# Editing a minibinder against glutathione S-transferase

Our target was glutathione S-transferase from Myxococcia.

Target sequence: MIQLYTDMSPHAWKIPIALEEMGLAYEVNHISLGAGAQKSADYLKISPWGVVPTIIDQEENDLVVIESGAILIYLAEKSGRLLPTSVAQRSRVLQWLMFHTANMGPAQSVMDLLTYEIEKPIPAAVEYYRQRALSMYDVFDRQLSENEYVAGEFSIADIAHWVYVGTHEWVGLTIDAFPNVQRWLSTMARRPGCCRGLDVPSPVKPDLVPPGEEFKKYRRYLEIVASMKRP

Starting minibinder: GKKSGRDLWFLFKQVLVTDYKADILEESIKNKKNGNPPSTDPFAKKYAGLSLEELIEKYEEAKKRVEELLEEMKQ

In silico complex, binder last:
Amino acid sequence: MIQLYTDMSPHAWKIPIALEEMGLAYEVNHISLGAGAQKSADYLKISPWGVVPTIIDQEENDLVVIESGAILIYLAEKSGRLLPTSVAQRSRVLQWLMFHTANMGPAQSVMDLLTYEIEKPIPAAVEYYRQRALSMYDVFDRQLSENEYVAGEFSIADIAHWVYVGTHEWVGLTIDAFPNVQRWLSTMARRPGCCRGLDVPSPVKPDLVPPGEEFKKYRRYLEIVASMKRP
Amino acid sequence: GKKSGRDLWFLFKQVLVTDYKADILEESIKNKKNGNPPSTDPFAKKYAGLSLEELIEKYEEAKKRVEELLEEMKQ
């Protein structure tokens, strides 16, 4: 049995999406980031940085796998799905997976941190990373102009990109200039495994947000996630 | 003092997951009472071995926890 340690966040969502698309059985262990459970002594034994996602593969002598990109590769090799075995095709998927891990993902994560986590705003830094992200979206869009999925056929690279590209509005990015990204988002939204995985550990329910001006942005954030499942 | 925007975001996520656990437990209780097989939902699998009494206890705990979290958001 695969034990998945997760919460509702983009890095974590990659893993249940992959598990659903690969048809792998798993159990969910919720690590509440709001409660600080990721920093508990017991969790730090399996996640040294204290983050989600983490998996334990009980079928592989309780092997612990950390880092969402490494987990995706591990699951693809375990299932024989979503990562080709030919040298050329495998290399292509890994290149676009690493484009997410080293470039597009971090750019959006830094914008999120600069916008919502640091005490004193730094507008010049936010603008720098916004332009950097848009340049990477342009590269992604051009790749999709000749490919249905980022590496050709549907792969773990698409899963990694989808959870960040689908939530681009969280950091104030727009994709009006990127028609192939828009088409790709619609294609991803039609995949039942992607939609089921995005509901783990819970579907978003914007209607549960209390009324009030102070809560309006949280309703909007949940609506953005919900829209990822609408072609 | 008042919760930060980031703290409220994390509290909303806890509300969502806890409310969903309550929904799954309610379904599990109905299945147990009616003699139906357990759900295949990844959360539901961990409840499949529990007695009806244990399921009801966990359901009530989840419902109470949702109320506590919503109240915490007001602070």

Every structure and binding outcome here came from computation, and none from measurement.

## 1. Gln14Asp

In the Gln14Asp variant, the predicted bond with the target was stronger than in the starting design. Gln14, on the binder's first helix, had rested against the target's Ser32 and hydrogen-bonded to it. The shorter aspartate kept the hydrogen bond but put a negative charge near the target's Asp7. Like charges repel, so the contacts did not explain the gain. This variant became our working design.

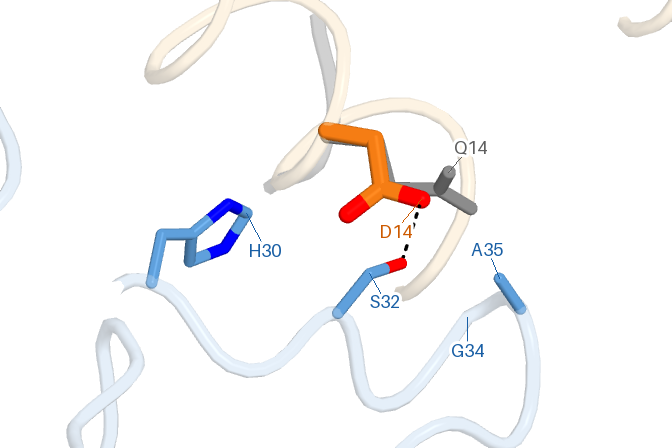
Gln14Asp beside the target's His30, Ser32, Gly34 and Ala35, with the old side chain gray, the new one orange and target residues blue. The close-ups each come from a single predicted structure, whose polar contacts are dashed; the discussion ignores those that don't recur across predictions.

## 2. Asp14Lys

Against the target, Asp14Lys made for a worse predicted binder. You might think a positive charge would suit the nearby target Asp7, but lysine found no lasting partner. The binder's Lys13 and Val17 also lost contacts with the target's Met8. Glutamine and aspartate had both hydrogen-bonded to the target's Ser32, which suggested that this bond mattered more than charge. We kept Asp14.

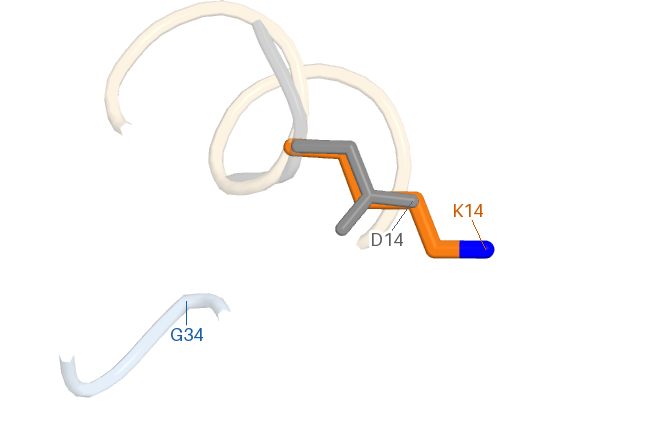
Asp14Lys near the target's Gly34, with the old binder laid onto the new pose.

## 3. Phe43Tyr

Next came Phe43Tyr, predicted to be probably indistinguishable from the working design. Phe43, in the binder's loop, had lain against the target's Val28 and Pro201. Tyrosine touched only Val28, and its added hydroxyl found no partner. Phenylalanine stayed.

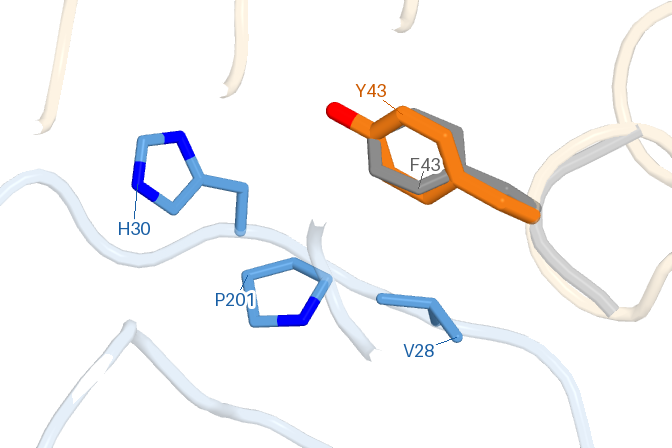
Phe43Tyr with the target's Val28, His30 and Pro201.

## 4. Phe12Ile

With Phe12Ile, the modelled bond was stronger than in the working design. On the first helix, Phe12 had met a hydrophobic patch of the target: Leu208, Val209, Pro210 and Leu222. Isoleucine kept Val209 and reached Tyr218.

Around it, the binder's Lys13, Leu16 and Asp19 gained contact with the target's Asp7, Leu222 and Leu208, respectively, and the binder's Asp14 no longer sat close to Asp7. The smaller side chain may have let the whole helix settle better. We carried Ile12 forward.

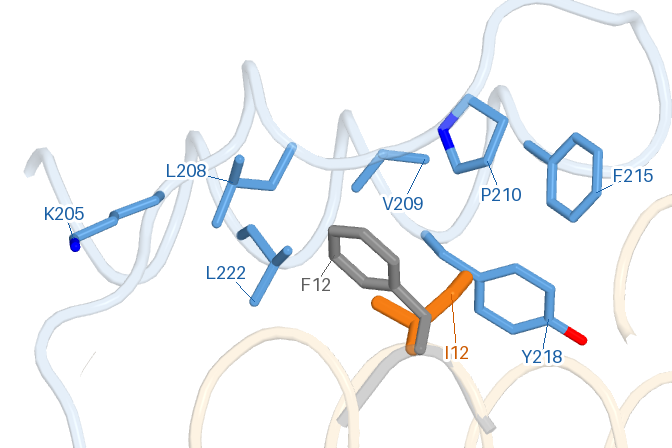
Phe12Ile among the target's Leu208, Val209, Pro210, Phe215, Tyr218 and Leu222.

## 5. Phe43Ile

Phe43Ile left the binder's predicted strength about unchanged. In the current working design, Phe43 touched only the target's Val28, while isoleucine reached Pro201 as well. An aromatic ring therefore seemed unnecessary for covering this nonpolar spot. With no gain, we kept phenylalanine.

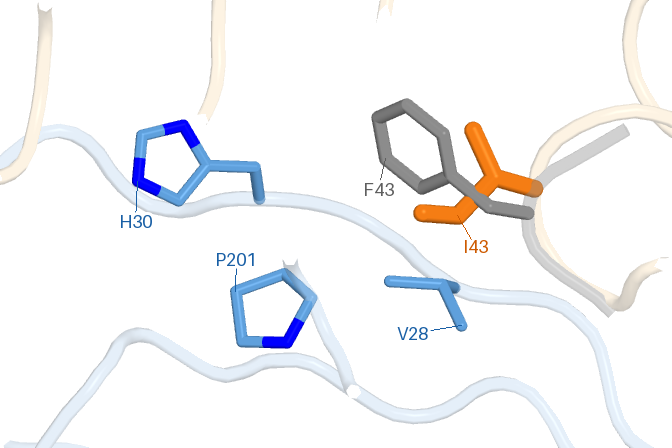
Phe43Ile with the target's Val28, His30 and Pro201.

## 6. Asp19Pro

Then came Asp19Pro, computed to be probably looser than the working design. Asp19, on the first helix, had formed a salt bridge with the target's Lys205 and leaned on Leu208. Proline held neither.

The losses spread: the binder's Lys13 and Asp23 gave up their salt bridges, and its Leu16 lost a backbone hydrogen bond to the target's Ser202. Proline lacks the amide hydrogen that a helix relies on, so it may have disturbed the helix as well as removing a charge. Asp19 stayed.

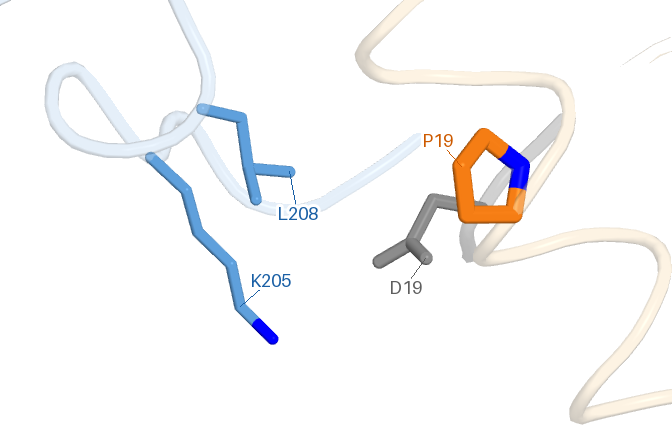
Asp19Pro beside the target's Lys205 and Leu208.

## 7. Phe43Tyr

In the Phe43Tyr variant, now made with Ile12 present, the predicted bond was about as strong as in the working design. Either ring touched just the target's Val28, and the hydroxyl again added no hydrogen bond. We did not adopt it.

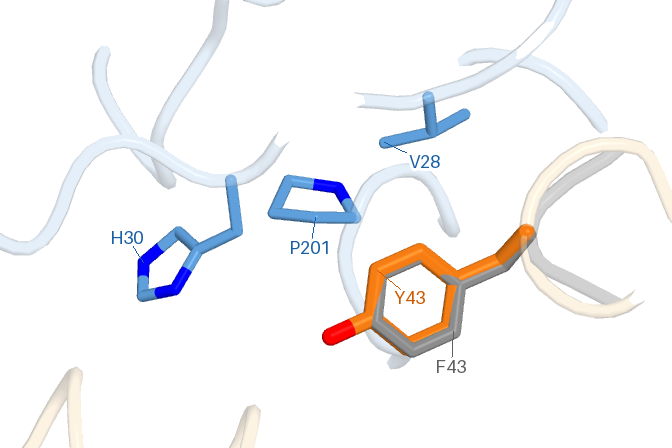
Phe43Tyr near the target's Val28, His30 and Pro201.

## 8. Leu8Phe

Against the target, Leu8Phe made for an essentially unchanged binder in the predictions. Early in the first helix, leucine and phenylalanine both lay against the target's Glu214 and Phe215. Leucine apparently gave that surface enough hydrophobic cover already, and we kept it.

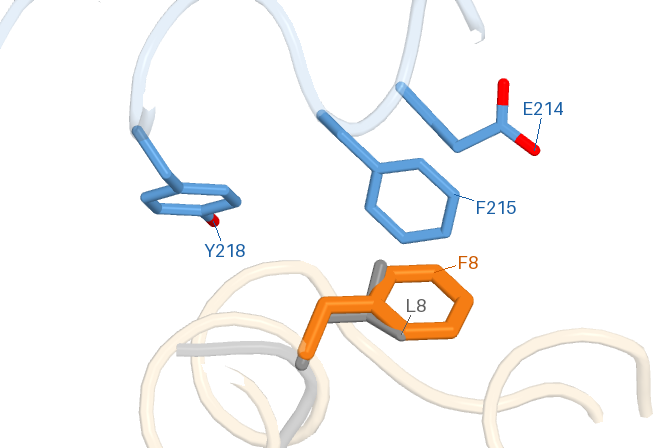
Leu8Phe with the target's Glu214, Phe215 and Tyr218.

## 9. Leu70Arg

For Leu70Arg, modelled binding was probably no different from the working design's. Leu70, on the binder's second helix, had only grazed the target's Leu208 and Pro210, and arginine just brushed Leu208. Elsewhere, the binder's Ile12 gained the target's Phe215, while its Asp19 lost the salt bridge to Lys205. Position 70 was likely too peripheral for a charge to matter much. Leucine remained.

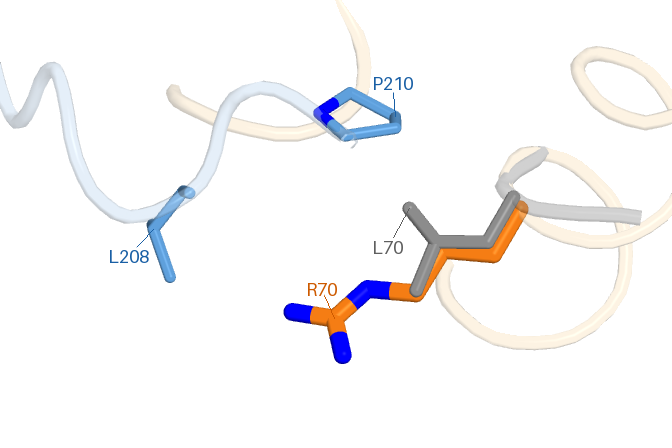
Leu70Arg near the target's Leu208 and Pro210.

## 10. Phe10Trp and Asp23Gln

With Phe10Trp and Asp23Gln together, the computed bond was about as strong as in the working design. Both sat on the first helix. Tryptophan covered the target's Leu33 and Gly34, as phenylalanine had. Gln23 traded a salt bridge with the target's Lys205 for a hydrogen bond, and the binder's Asp19 lost its bridge too.

Those salt bridges thus looked dispensable, although the two edits could have offset each other. We kept neither.

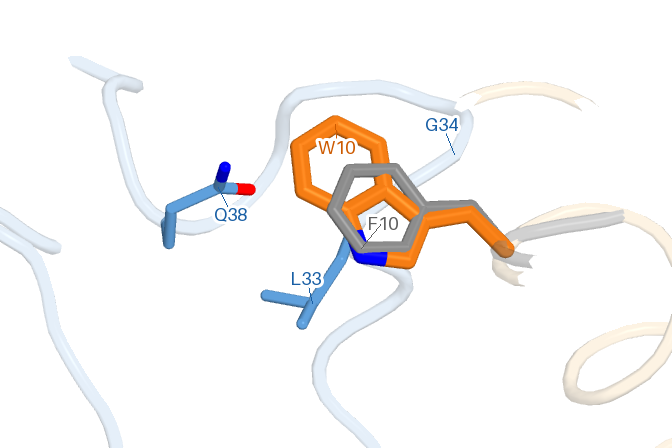
Phe10Trp with the target's Leu33, Gly34 and Gln38.

## 11. Trp9Ile and Leu16Tyr

Trp9Ile with Leu16Tyr made for a far worse predicted binder. On the first helix, Trp9 had spread across the target's Tyr218, Tyr221 and Leu222, whereas isoleucine reached only Tyr218. Tyr16 kept leucine's contacts with the target's Met8, Ser202, Leu208 and Leu222, and added a hydrogen bond to the Lys205 backbone. Meanwhile, the binder's Lys13 lost the target's Asp7.

Losing the broad tryptophan surface could have hurt, but so could crowding from tyrosine, and this variant could not separate the two. We dropped both.

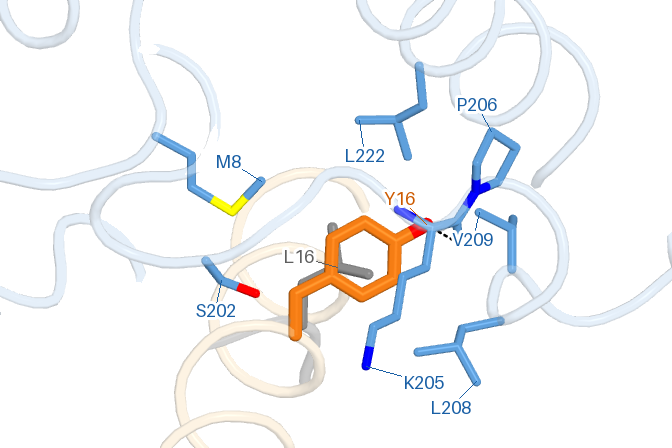
Leu16Tyr among the target's Met8, Ser202, Lys205, Leu208 and Leu222.

## 12. Phe43His and Lys45Val

Now take Phe43His with Lys45Val, predicted to be probably tighter than the working design. Both lay in the binder's loop. Where phenylalanine had touched only the target's Val28, histidine also met Val200 and Pro201 and hydrogen-bonded to the Pro201 backbone. Lys45 had rested on the target's Glu27; valine merely skimmed Met1, Tyr26 and Glu27, and the binder's Lys46 moved against Glu27.

A ring able both to pack and to donate a hydrogen bond plausibly suited this spot, but neither edit was tested alone. Both entered the working design.

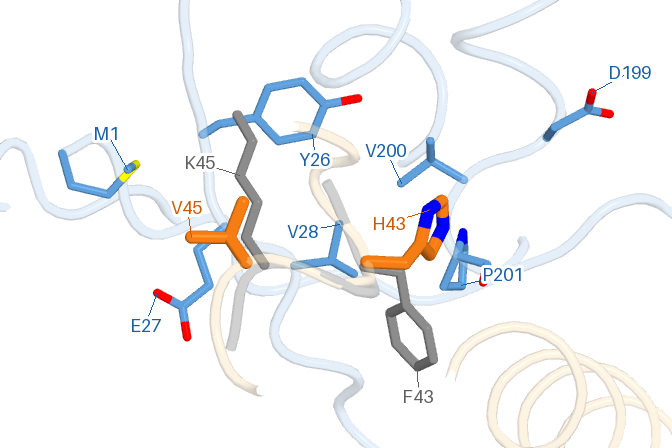
Phe43His and Lys45Val with the target's Tyr26, Glu27, Val28, Val200 and Pro201.

## 13. Pro42Met

In the Pro42Met variant, the predicted bond was far weaker than in the working design. Pro42 had nestled against the target's Tyr26 and Val28, with a hydrogen bond between its backbone and that of Val28. Methionine kept only Tyr26.

Further along the binder's loop, His43 lost the target's Val28 and its hydrogen bond to Pro201, and Lys46 no longer lay against Glu27. Proline's rigidity had probably held the loop in shape against the target's strand. We kept it.

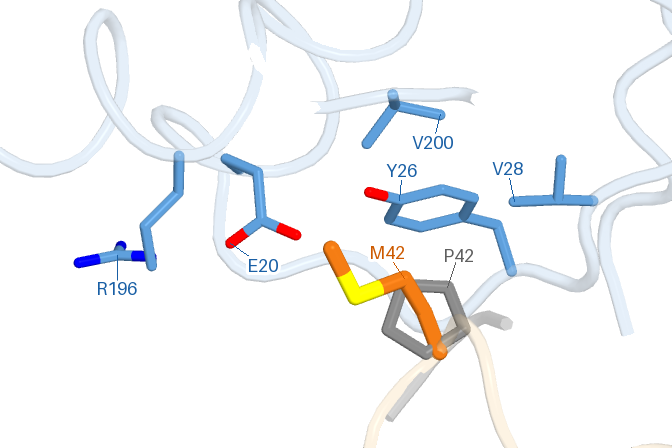
Pro42Met near the target's Tyr26, Val28 and Val200.

## 14. Val17Ser

Against the target, Val17Ser made for a worse binder in the model. Val17, on the first helix, had fitted among the target's Met8, His30 and Pro201. Serine hydrogen-bonded to His30 but left the other two, and the binder's Leu16 lost its backbone bond to the target's Ser202. The new polar bond apparently could not repay the lost hydrophobic contact. Valine stayed.

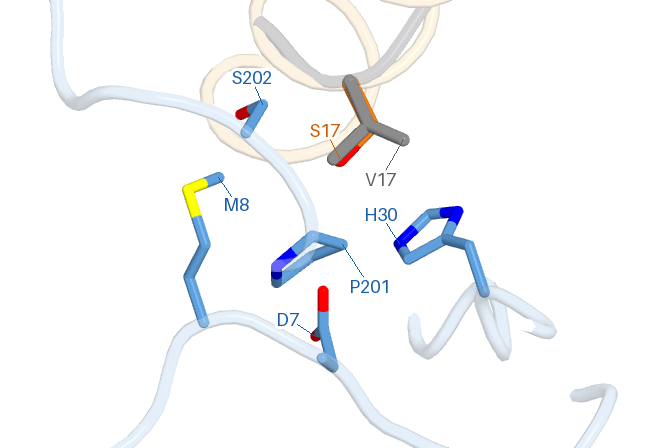
Val17Ser with the target's Asp7, Met8, His30, Pro201 and Ser202.

## 15. Lys13Phe and His43Met

Lys13Phe with His43Met was computed to be probably looser than the working design. On the first helix, Lys13 had lain along the target's Asp7 and Met8, forming a salt bridge with Asp7; phenylalanine kept only Met8. In the loop, methionine still touched the target's Val28 and Pro201, but lost Val200 and the backbone hydrogen bond.

Each edit removed a polar interaction, so either or both could have been responsible. Neither went forward.

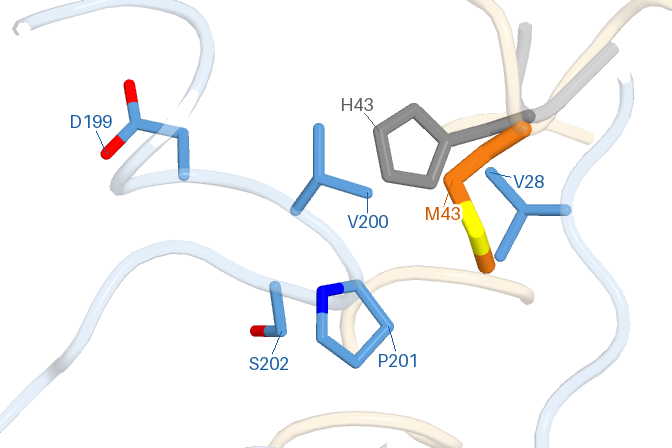
His43Met with the target's Val28, Val200 and Pro201.

## 16. Phe10Arg

With Phe10Arg, the predicted bond was about as strong as in the working design. Arginine lay on the target's Leu33 and Gly34, just as phenylalanine and tryptophan had, perhaps using the nonpolar stretch of its side chain. We kept Phe10.

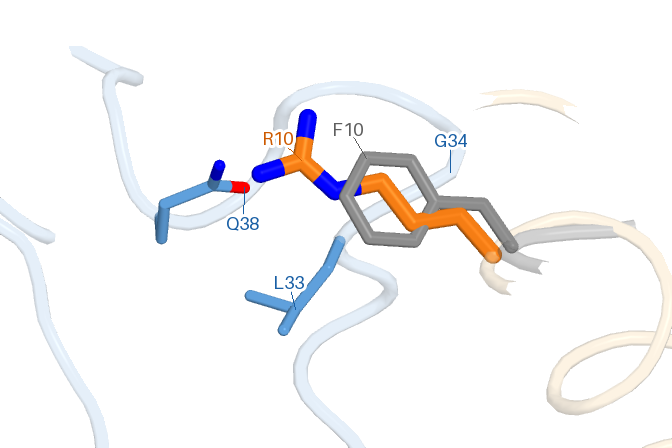
Phe10Arg with the target's Leu33, Gly34 and Gln38.

## What this target wanted

The best design came from variant 12 and carried Phe12Ile, Gln14Asp, Phe43His and Lys45Val. It was predicted to bind far better than the start, with a confidently modelled interface.

Final sequence: GKKSGRDLWFLIKDVLVTDYKADILEESIKNKKNGNPPSTDPHAVKYAGLSLEELIEKYEEAKKRVEELLEEMKQ

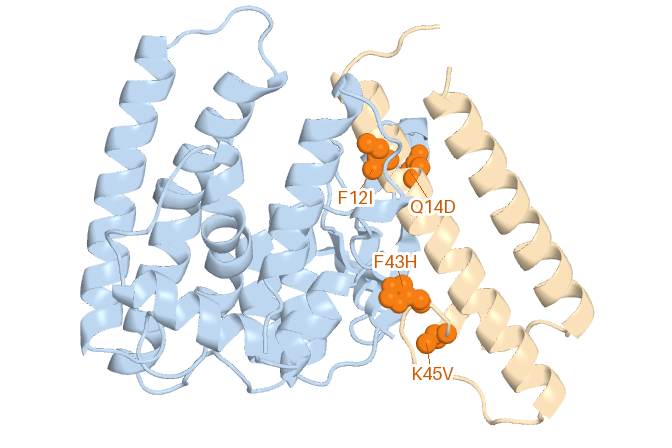
The final complex, with the target pale blue, the binder pale orange and the side chains that differ from the start as orange spheres.

The binder's first helix and loop carried the interface. On the helix, the predictions favored isoleucine over phenylalanine at position 12, a hydrophobic valine at 17, and aspartate at 14, hydrogen-bonding to the target's Ser32. They supported keeping Trp9 and Leu16 against the target's hydrophobic surface and Lys13 opposite its Asp7, although each was changed only as part of a pair.

In the loop, they favored a rigid Pro42 against the target's strand, and His43, reaching the target's Pro201 backbone, together with Val45. Binder positions 8, 10, 23 and 70 tolerated the replacements tried.

The predictions argued against proline within the helix at 19, lysine at 14, a small polar serine at 17, and a flexible methionine in place of the loop's Pro42.